Interviewer: What chemical problem does this site pose?

Designer: The target, an SMI1/KNR4 family protein from Pseudomonadota, offers acidic side chains mixed with tyrosines and glycine-rich loops. A binder has to accommodate those charges while covering the nonpolar surface between them. All the structures and effects here are computational predictions, evaluated where the two chains meet, rather than measurements.

Interviewer: Here is the target sequence: MSDVTAEQVEELVASYPKIVNFGNEADAASDDWIERAEHRLGFPLSTSYKWFIKRYGGGEIGGEEIYSIYGLDFDTANGGDIVYQHIIGQSIGIIAENKVVVSETDYGEIYFFNYLYHSDAECPVYLRLPSGDEVLYSENFFEFLCKRIKAHISE

And here is the starting design, a 68-residue minibinder with two helices: MSEERKRLRKALPKARERVRGSYALWREALAILAADPSPEARRDVAVLLRILKRAIKRFLRIYEKLQQ

What happens with binder Glu40 to Gln?

Designer: The predicted effect is neutral. Position 40, in the second helix, makes no lasting contact with the target, charged or not. The starting design remains the current lead.

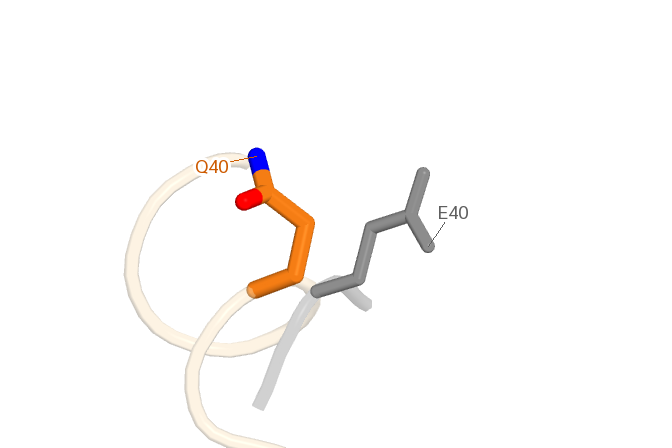
Glu40 to Gln, with no target residue near enough to draw; close-ups show old side chains in gray, new ones in orange and target residues in blue. Each close-up shows one of several predicted models, with close polar atoms joined by dashes; the discussion ignores those that don't recur across predictions.

Interviewer: And Arg18 to Phe, in the first helix?

Designer: It underperforms in silico. Arg18 forms a salt bridge with the target's Glu65 and rests against its Gly79. A phenyl ring cannot pair with a carboxylate, which may matter, but the variant's placement is too uncertain to describe new contacts.

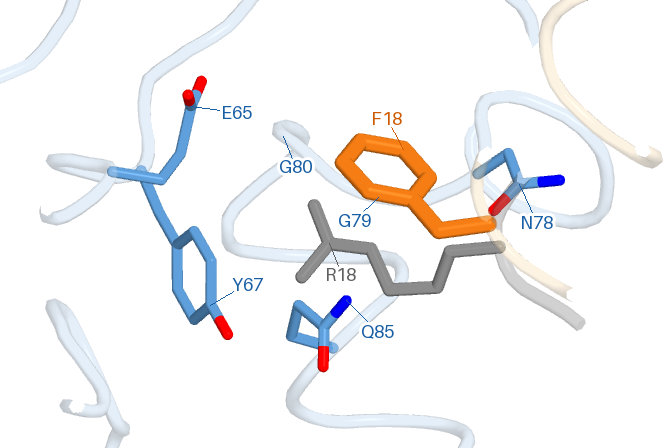
Arg18 to Phe, with target Glu65, Asn78 and Gly79.

Interviewer: What about Arg61 to Leu, in the second helix?

Designer: Computed binding goes down. Arg61 hydrogen-bonds to the backbone of target Gly63 and pairs with target Asp106. Leucine can do neither, a plausible cause, though the prediction finds no reliable arrangement for this complex.

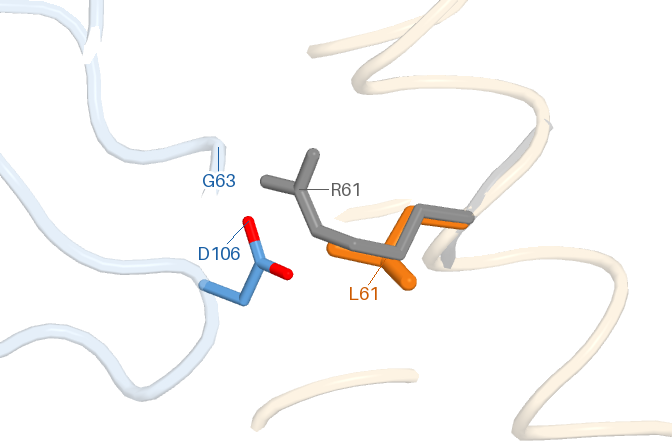
Arg61 to Leu, laid onto the earlier design's pose, with target Gly63 and Asp106.

Interviewer: Suppose Arg7 to Lys, Arg43 to Ala and Arg61 to Gln come together?

Designer: That is a predicted loss. In the current lead, Arg7 lies against target Tyr107 and Pro130, Arg43 hydrogen-bonds to the backbone of target Tyr70, and Arg61 holds Gly63 and Asp106. The variant docks ambiguously, and no single replacement can be blamed.

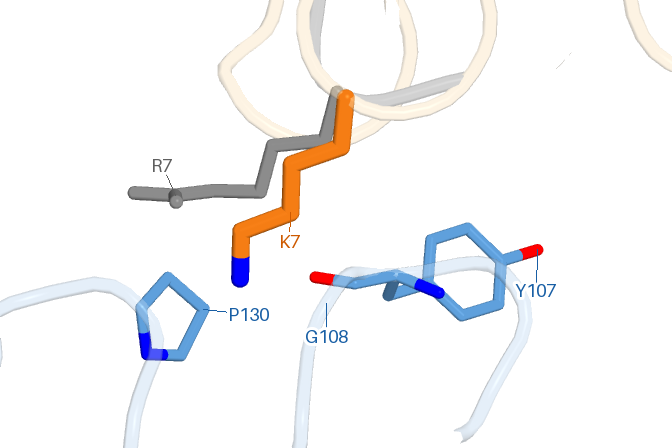
Arg7 to Lys, laid onto the earlier design's pose, with target Tyr107, Gly108 and Pro130.

Interviewer: How does Lys10 to Ala fare?

Designer: It gives a large predicted gain and becomes the current lead. Neither side chain keeps hold of the target, so contacts do not explain it. Alanine favors helices and might steady the first one, but that is conjecture.

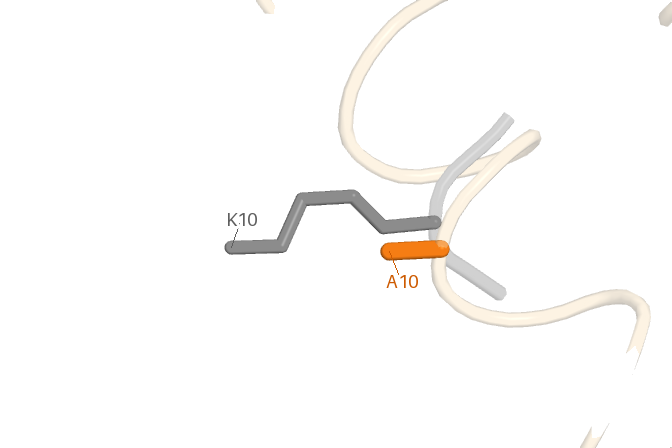
Lys10 to Ala, with no target residue near enough to draw.

Interviewer: And Arg7 to Leu?

Designer: This outperforms in silico and is carried forward. Leucine sits against target Tyr107 and Pro130, as arginine does, and those rings probably suit a nonpolar neighbor. Elsewhere, binder Leu25 gains contact with target Asn78, while binder Lys65 loses its hydrogen bond to Tyr107.

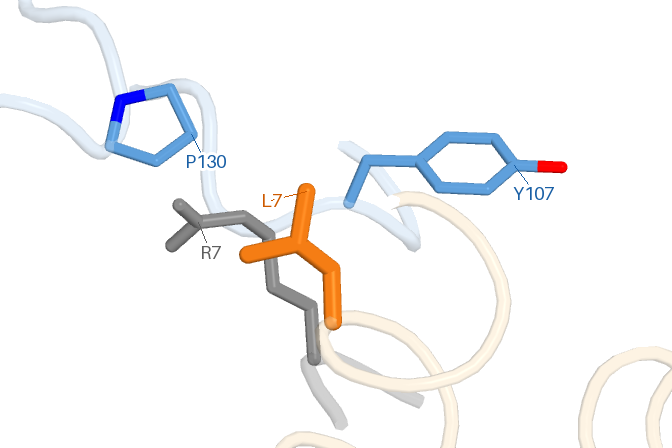
Arg7 to Leu, with target Tyr107 and Pro130.

Interviewer: What comes of Leu8 to Met, Arg18 to Gln and Leu48 to Glu?

Designer: The predicted effect is negative. Met8 keeps leucine's contacts with target Asp106 and Tyr107, and Glu48 still meets target Leu72, though it brings a charge to a greasy partner. Gln18 gives up the Glu65 salt bridge and only grazes target Gly79 and Gln85. Any of these could contribute.

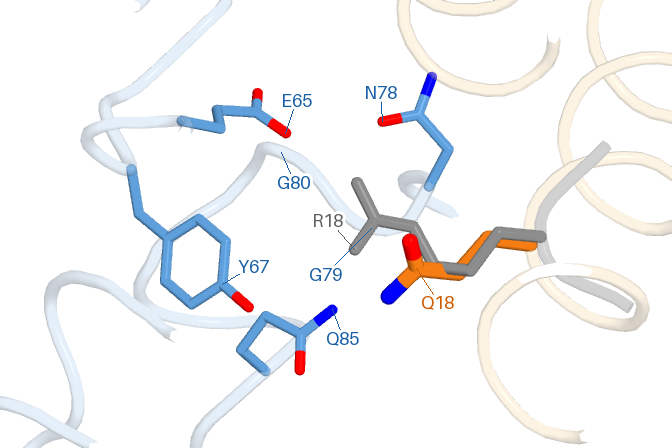
Arg18 to Gln, with target Glu65, Gly79 and Gln85.

Interviewer: What does Ile62 to Glu do, late in the second helix?

Designer: Computed binding falls sharply. Isoleucine nestles against target Asp106, and glutamate puts a negative charge beside that same carboxylate. Repulsion is the likely cause, and new hydrogen bonds from binder Arg58 and Lys65 do not make up the difference.

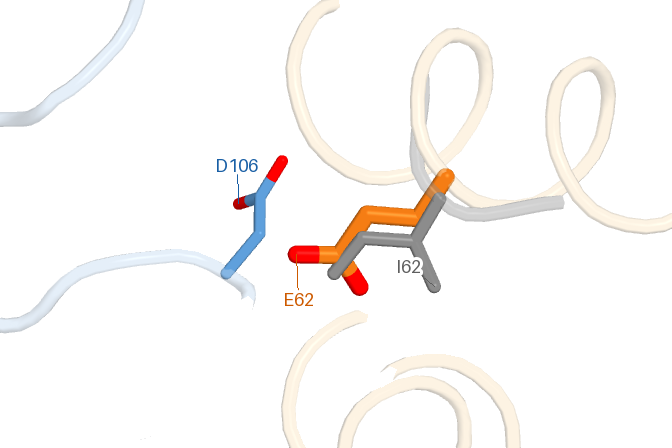
Ile62 to Glu, with target Asp106.

Interviewer: And Leu8 to Ala?

Designer: That brings a large predicted loss. Leucine covers target Asp106 and Tyr107, while alanine is too short to stay in touch. Binder Leu7 also loses Pro130, and binder Arg43 and Val47 lose contacts farther away, suggesting that Leu8 helps seat the whole binder.

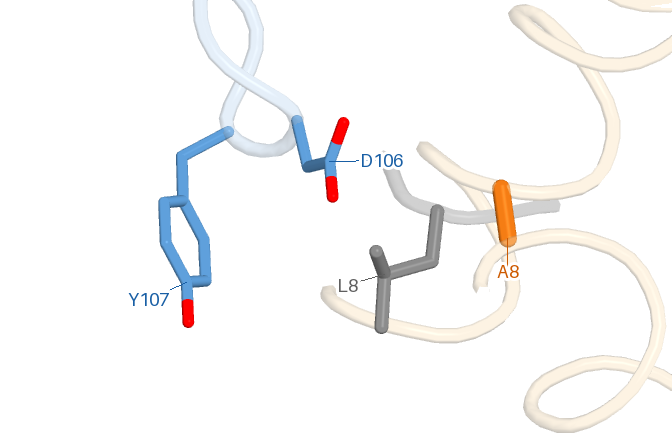
Leu8 to Ala, with target Asp106 and Tyr107.

Interviewer: How about Arg43 to Leu, Val47 to Tyr and Ile51 to Phe?

Designer: The design underperforms badly in silico. In the current lead, all three second-helix residues meet target Tyr70, with Val47 also touching Leu72. Leucine cannot supply Arg43's hydrogen bond, and the new rings may crowd this patch, but there is no trustworthy model of the complex to confirm it.

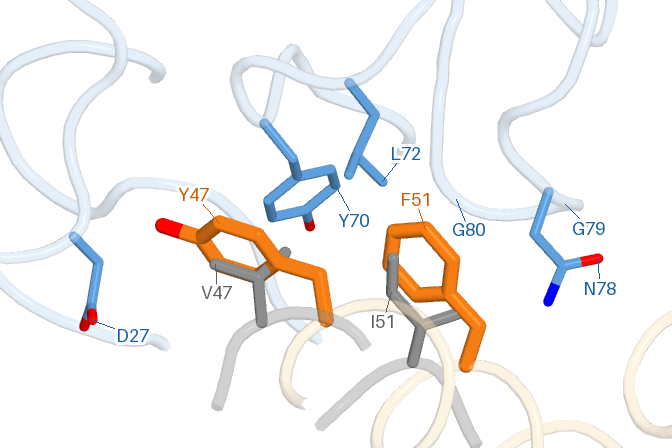
Ile51 to Phe and Val47 to Tyr, with target Tyr70, Leu72 and Asn78.

Interviewer: What if the replacements are Glu4 to Leu, Leu7 to Lys and Arg18 to Gln?

Designer: Computed binding drops. Leu4 still touches target Tyr107, and Lys7 retains Tyr107 and Pro130, but Gln18 forfeits the Glu65 salt bridge and merely brushes Asn78 and Gln85. Binder Leu8 also slips off Asp106. Each design so far without Arg18 does worse, which hints that its charge helps, though glutamine never appears alone.

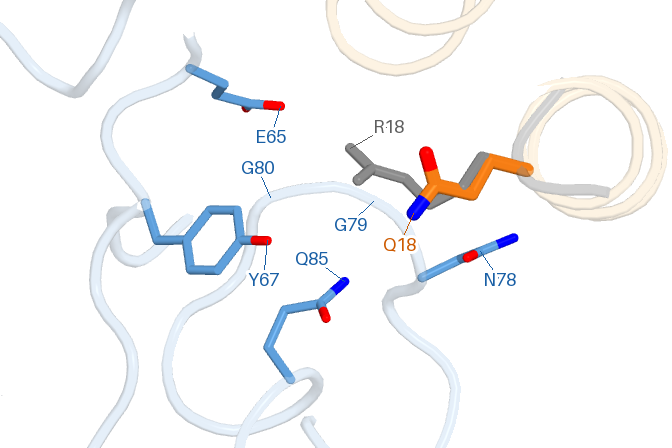
Arg18 to Gln, with target Glu65, Asn78 and Gln85.

Interviewer: And Leu8 to Phe?

Designer: The predicted effect is strongly negative. The ring keeps leucine's partners, target Asp106 and Tyr107, yet binder Lys65 loses its salt bridge to Asp106 and Val47 leaves Leu72. With alanine also faring poorly, this position seems to need leucine's size and shape.

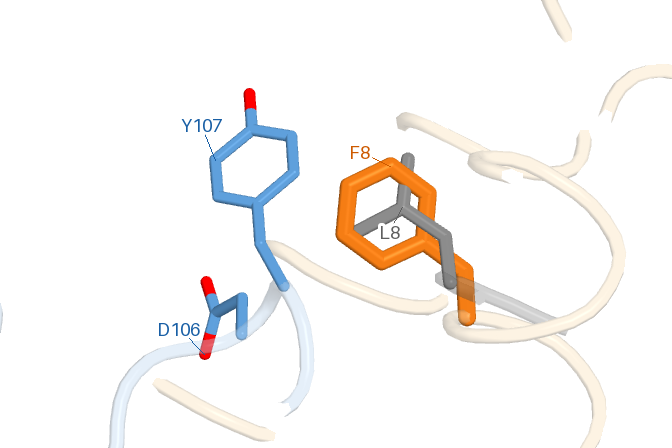
Leu8 to Phe, with target Asp106 and Tyr107.

Interviewer: What about Leu25 to Met, farther along the first helix?

Designer: Computed binding goes up, making this the current lead. Leucine touches target Asn78, whereas methionine reaches Thr76, and binder Arg58 gains a hydrogen bond to the backbone of target Glu104. The flexible, unbranched side chain may fit this loop more easily.

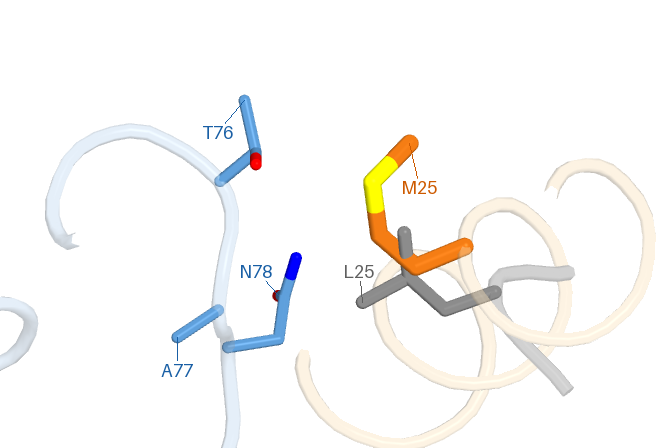
Leu25 to Met, with target Thr76, Ala77 and Asn78.

Interviewer: How do Gly21 to Leu, Asp36 to Glu and Leu48 to His work out?

Designer: They make no clear predicted difference, so the current lead stands. Leu21 leans on target Asn78, which glycine hardly reaches. Position 36, in the binder's loop, stays out of contact, and His48 keeps target Leu72. Binder Arg54 gains a salt bridge with Glu60 but loses its hydrogen bond to Tyr70, so gains and losses may cancel.

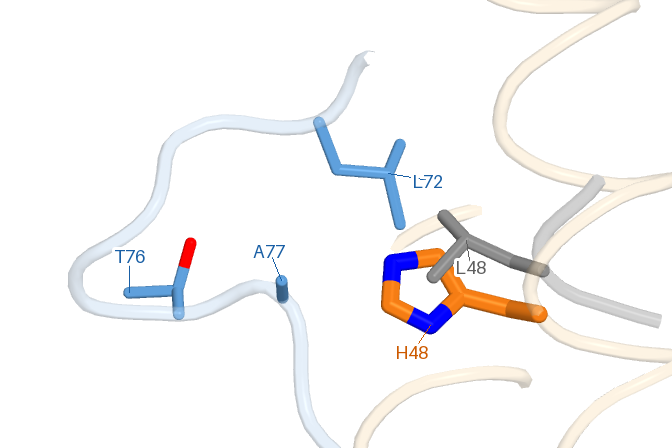
Leu48 to His, with target Leu72, Thr76 and Ala77.

Interviewer: And Val47 to Ala, Leu48 to His and Ala55 to Glu?

Designer: Together they yield a predicted gain and form the current lead. Ala47 lets go of target Tyr70 but keeps Leu72, while His48 adds Ala77 to its Leu72 contact. Glu55 reaches Gly79, which alanine does not, although it lies near the like-charged Glu65. Binder Ile51 gains Asn78 and Arg54 pairs with Glu60, while Lys14 and Arg50 lose salt bridges. The helix may settle more snugly, but no one replacement can take the credit.

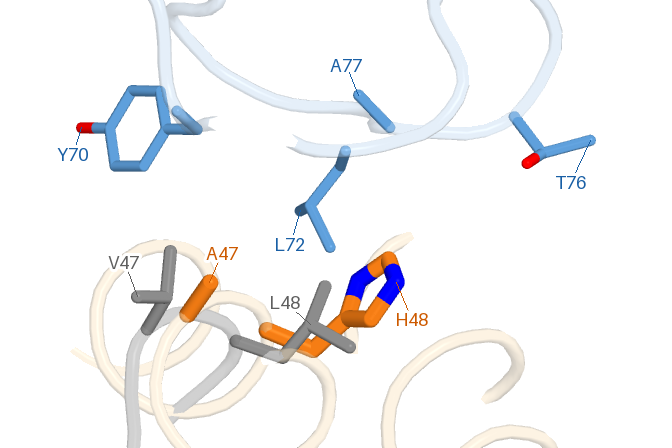
Leu48 to His and Val47 to Ala, with target Tyr70, Leu72 and Ala77.

Interviewer: What happens with Glu4 to Gln?

Designer: Computed binding holds level, and Glu4 stays. Both side chains lie against target Tyr107 near the start of the first helix, so that contact apparently does not depend on charge.

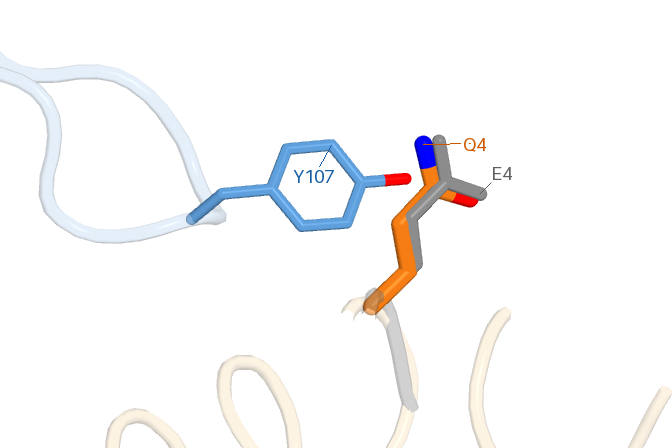
Glu4 to Gln, with target Tyr107.

Interviewer: And Asp44 to Tyr, in the second helix?

Designer: It performs about equally in silico and is not retained. Either residue touches target Leu72. Binder Arg43 gains a hydrogen bond to the backbone of Gly71, and Arg50 settles against Tyr70, without evident benefit.

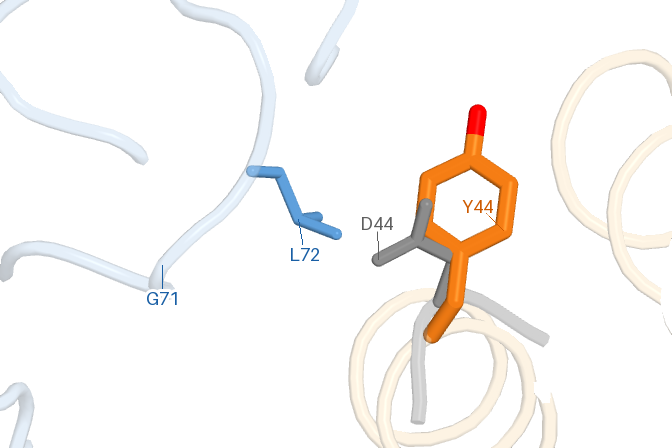
Asp44 to Tyr, with target Gly71 and Leu72.

Interviewer: What about Arg50 to Lys?

Designer: The predicted effect is negligible, leaving the current lead in place. Arginine only skims target Tyr70, whereas lysine rests on it and pairs with target Asp27. Binder Arg54 loses its close packing with Glu65, perhaps offsetting that.

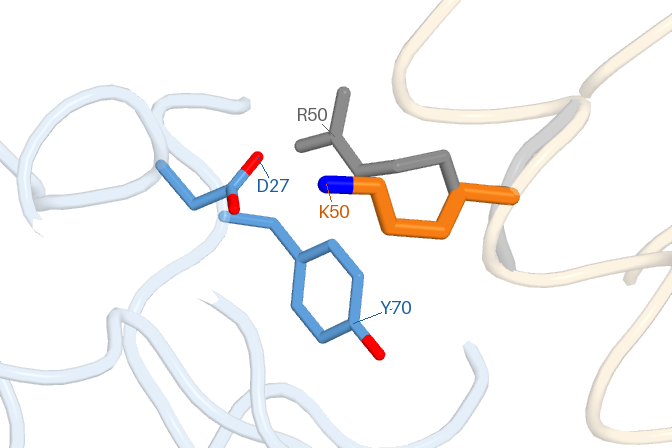
Arg50 to Lys, with target Asp27 and Tyr70.

Interviewer: And Ile51 to Ser?

Designer: It underperforms by a wide margin in silico. Isoleucine fits against target Tyr70 and Asn78, while serine makes only glancing contact with Asn78, Gly79 and Gly80. Losing that nonpolar bulk probably leaves a gap, despite a new hydrogen bond from binder Arg18 to target Tyr67.

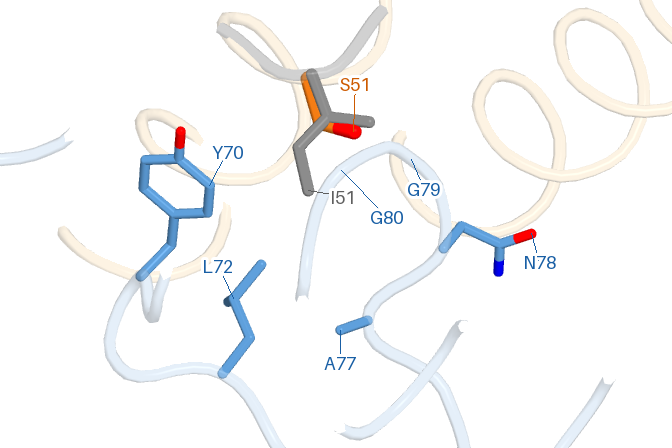
Ile51 to Ser, with target Tyr70, Asn78, Gly79 and Gly80.

Interviewer: Which design is best overall?

Designer: The one combining Arg7 to Leu, Lys10 to Ala, Leu25 to Met, Val47 to Ala, Leu48 to His and Ala55 to Glu. It far outperforms the start in silico, and its interface is predicted with confidence.

Its sequence is: MSEERKLLRAALPKARERVRGSYAMWREALAILAADPSPEARRDVAAHLRILKREIKRFLRIYEKLQQ

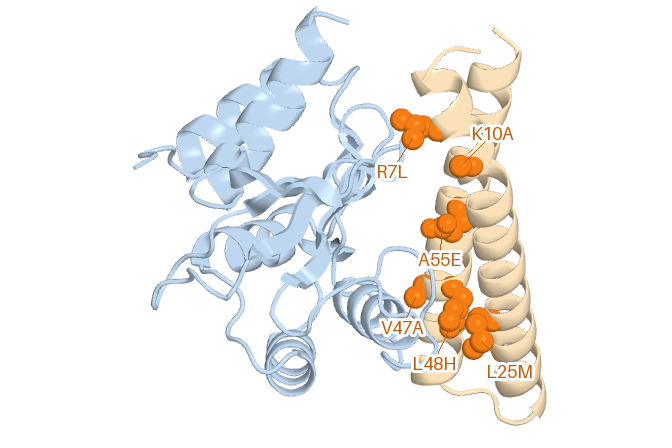
The whole final complex, target in pale blue and binder in pale orange, with side chains that differ from the start as orange spheres.

Interviewer: So what does this target want from a binder?

Designer: The predictions favor well-fitted nonpolar side chains among positive charges. On the binder, that means Leu7 and Leu8 against the target's Tyr107 region, Ile51 against Tyr70 and Asn78, Ile62 beside Asp106, and Met25 at Thr76. Ala47 and His48 suit the Leu72 patch, at least alongside Glu55, and alanine is preferred to lysine at position 10.

The binder's basic residues serve the acidic surface. Arg18 and Arg58 pair with target Glu104 in the final model, Arg54 with Glu60 and Glu65, Lys57 with Glu60, and Arg61 and Lys65 with Asp106. The predictions argue against removing arginine at 18 or 61, putting an acid at 62, shrinking Leu8 or Ile51, placing phenylalanine at 8, and probably adding rings at both 47 and 51.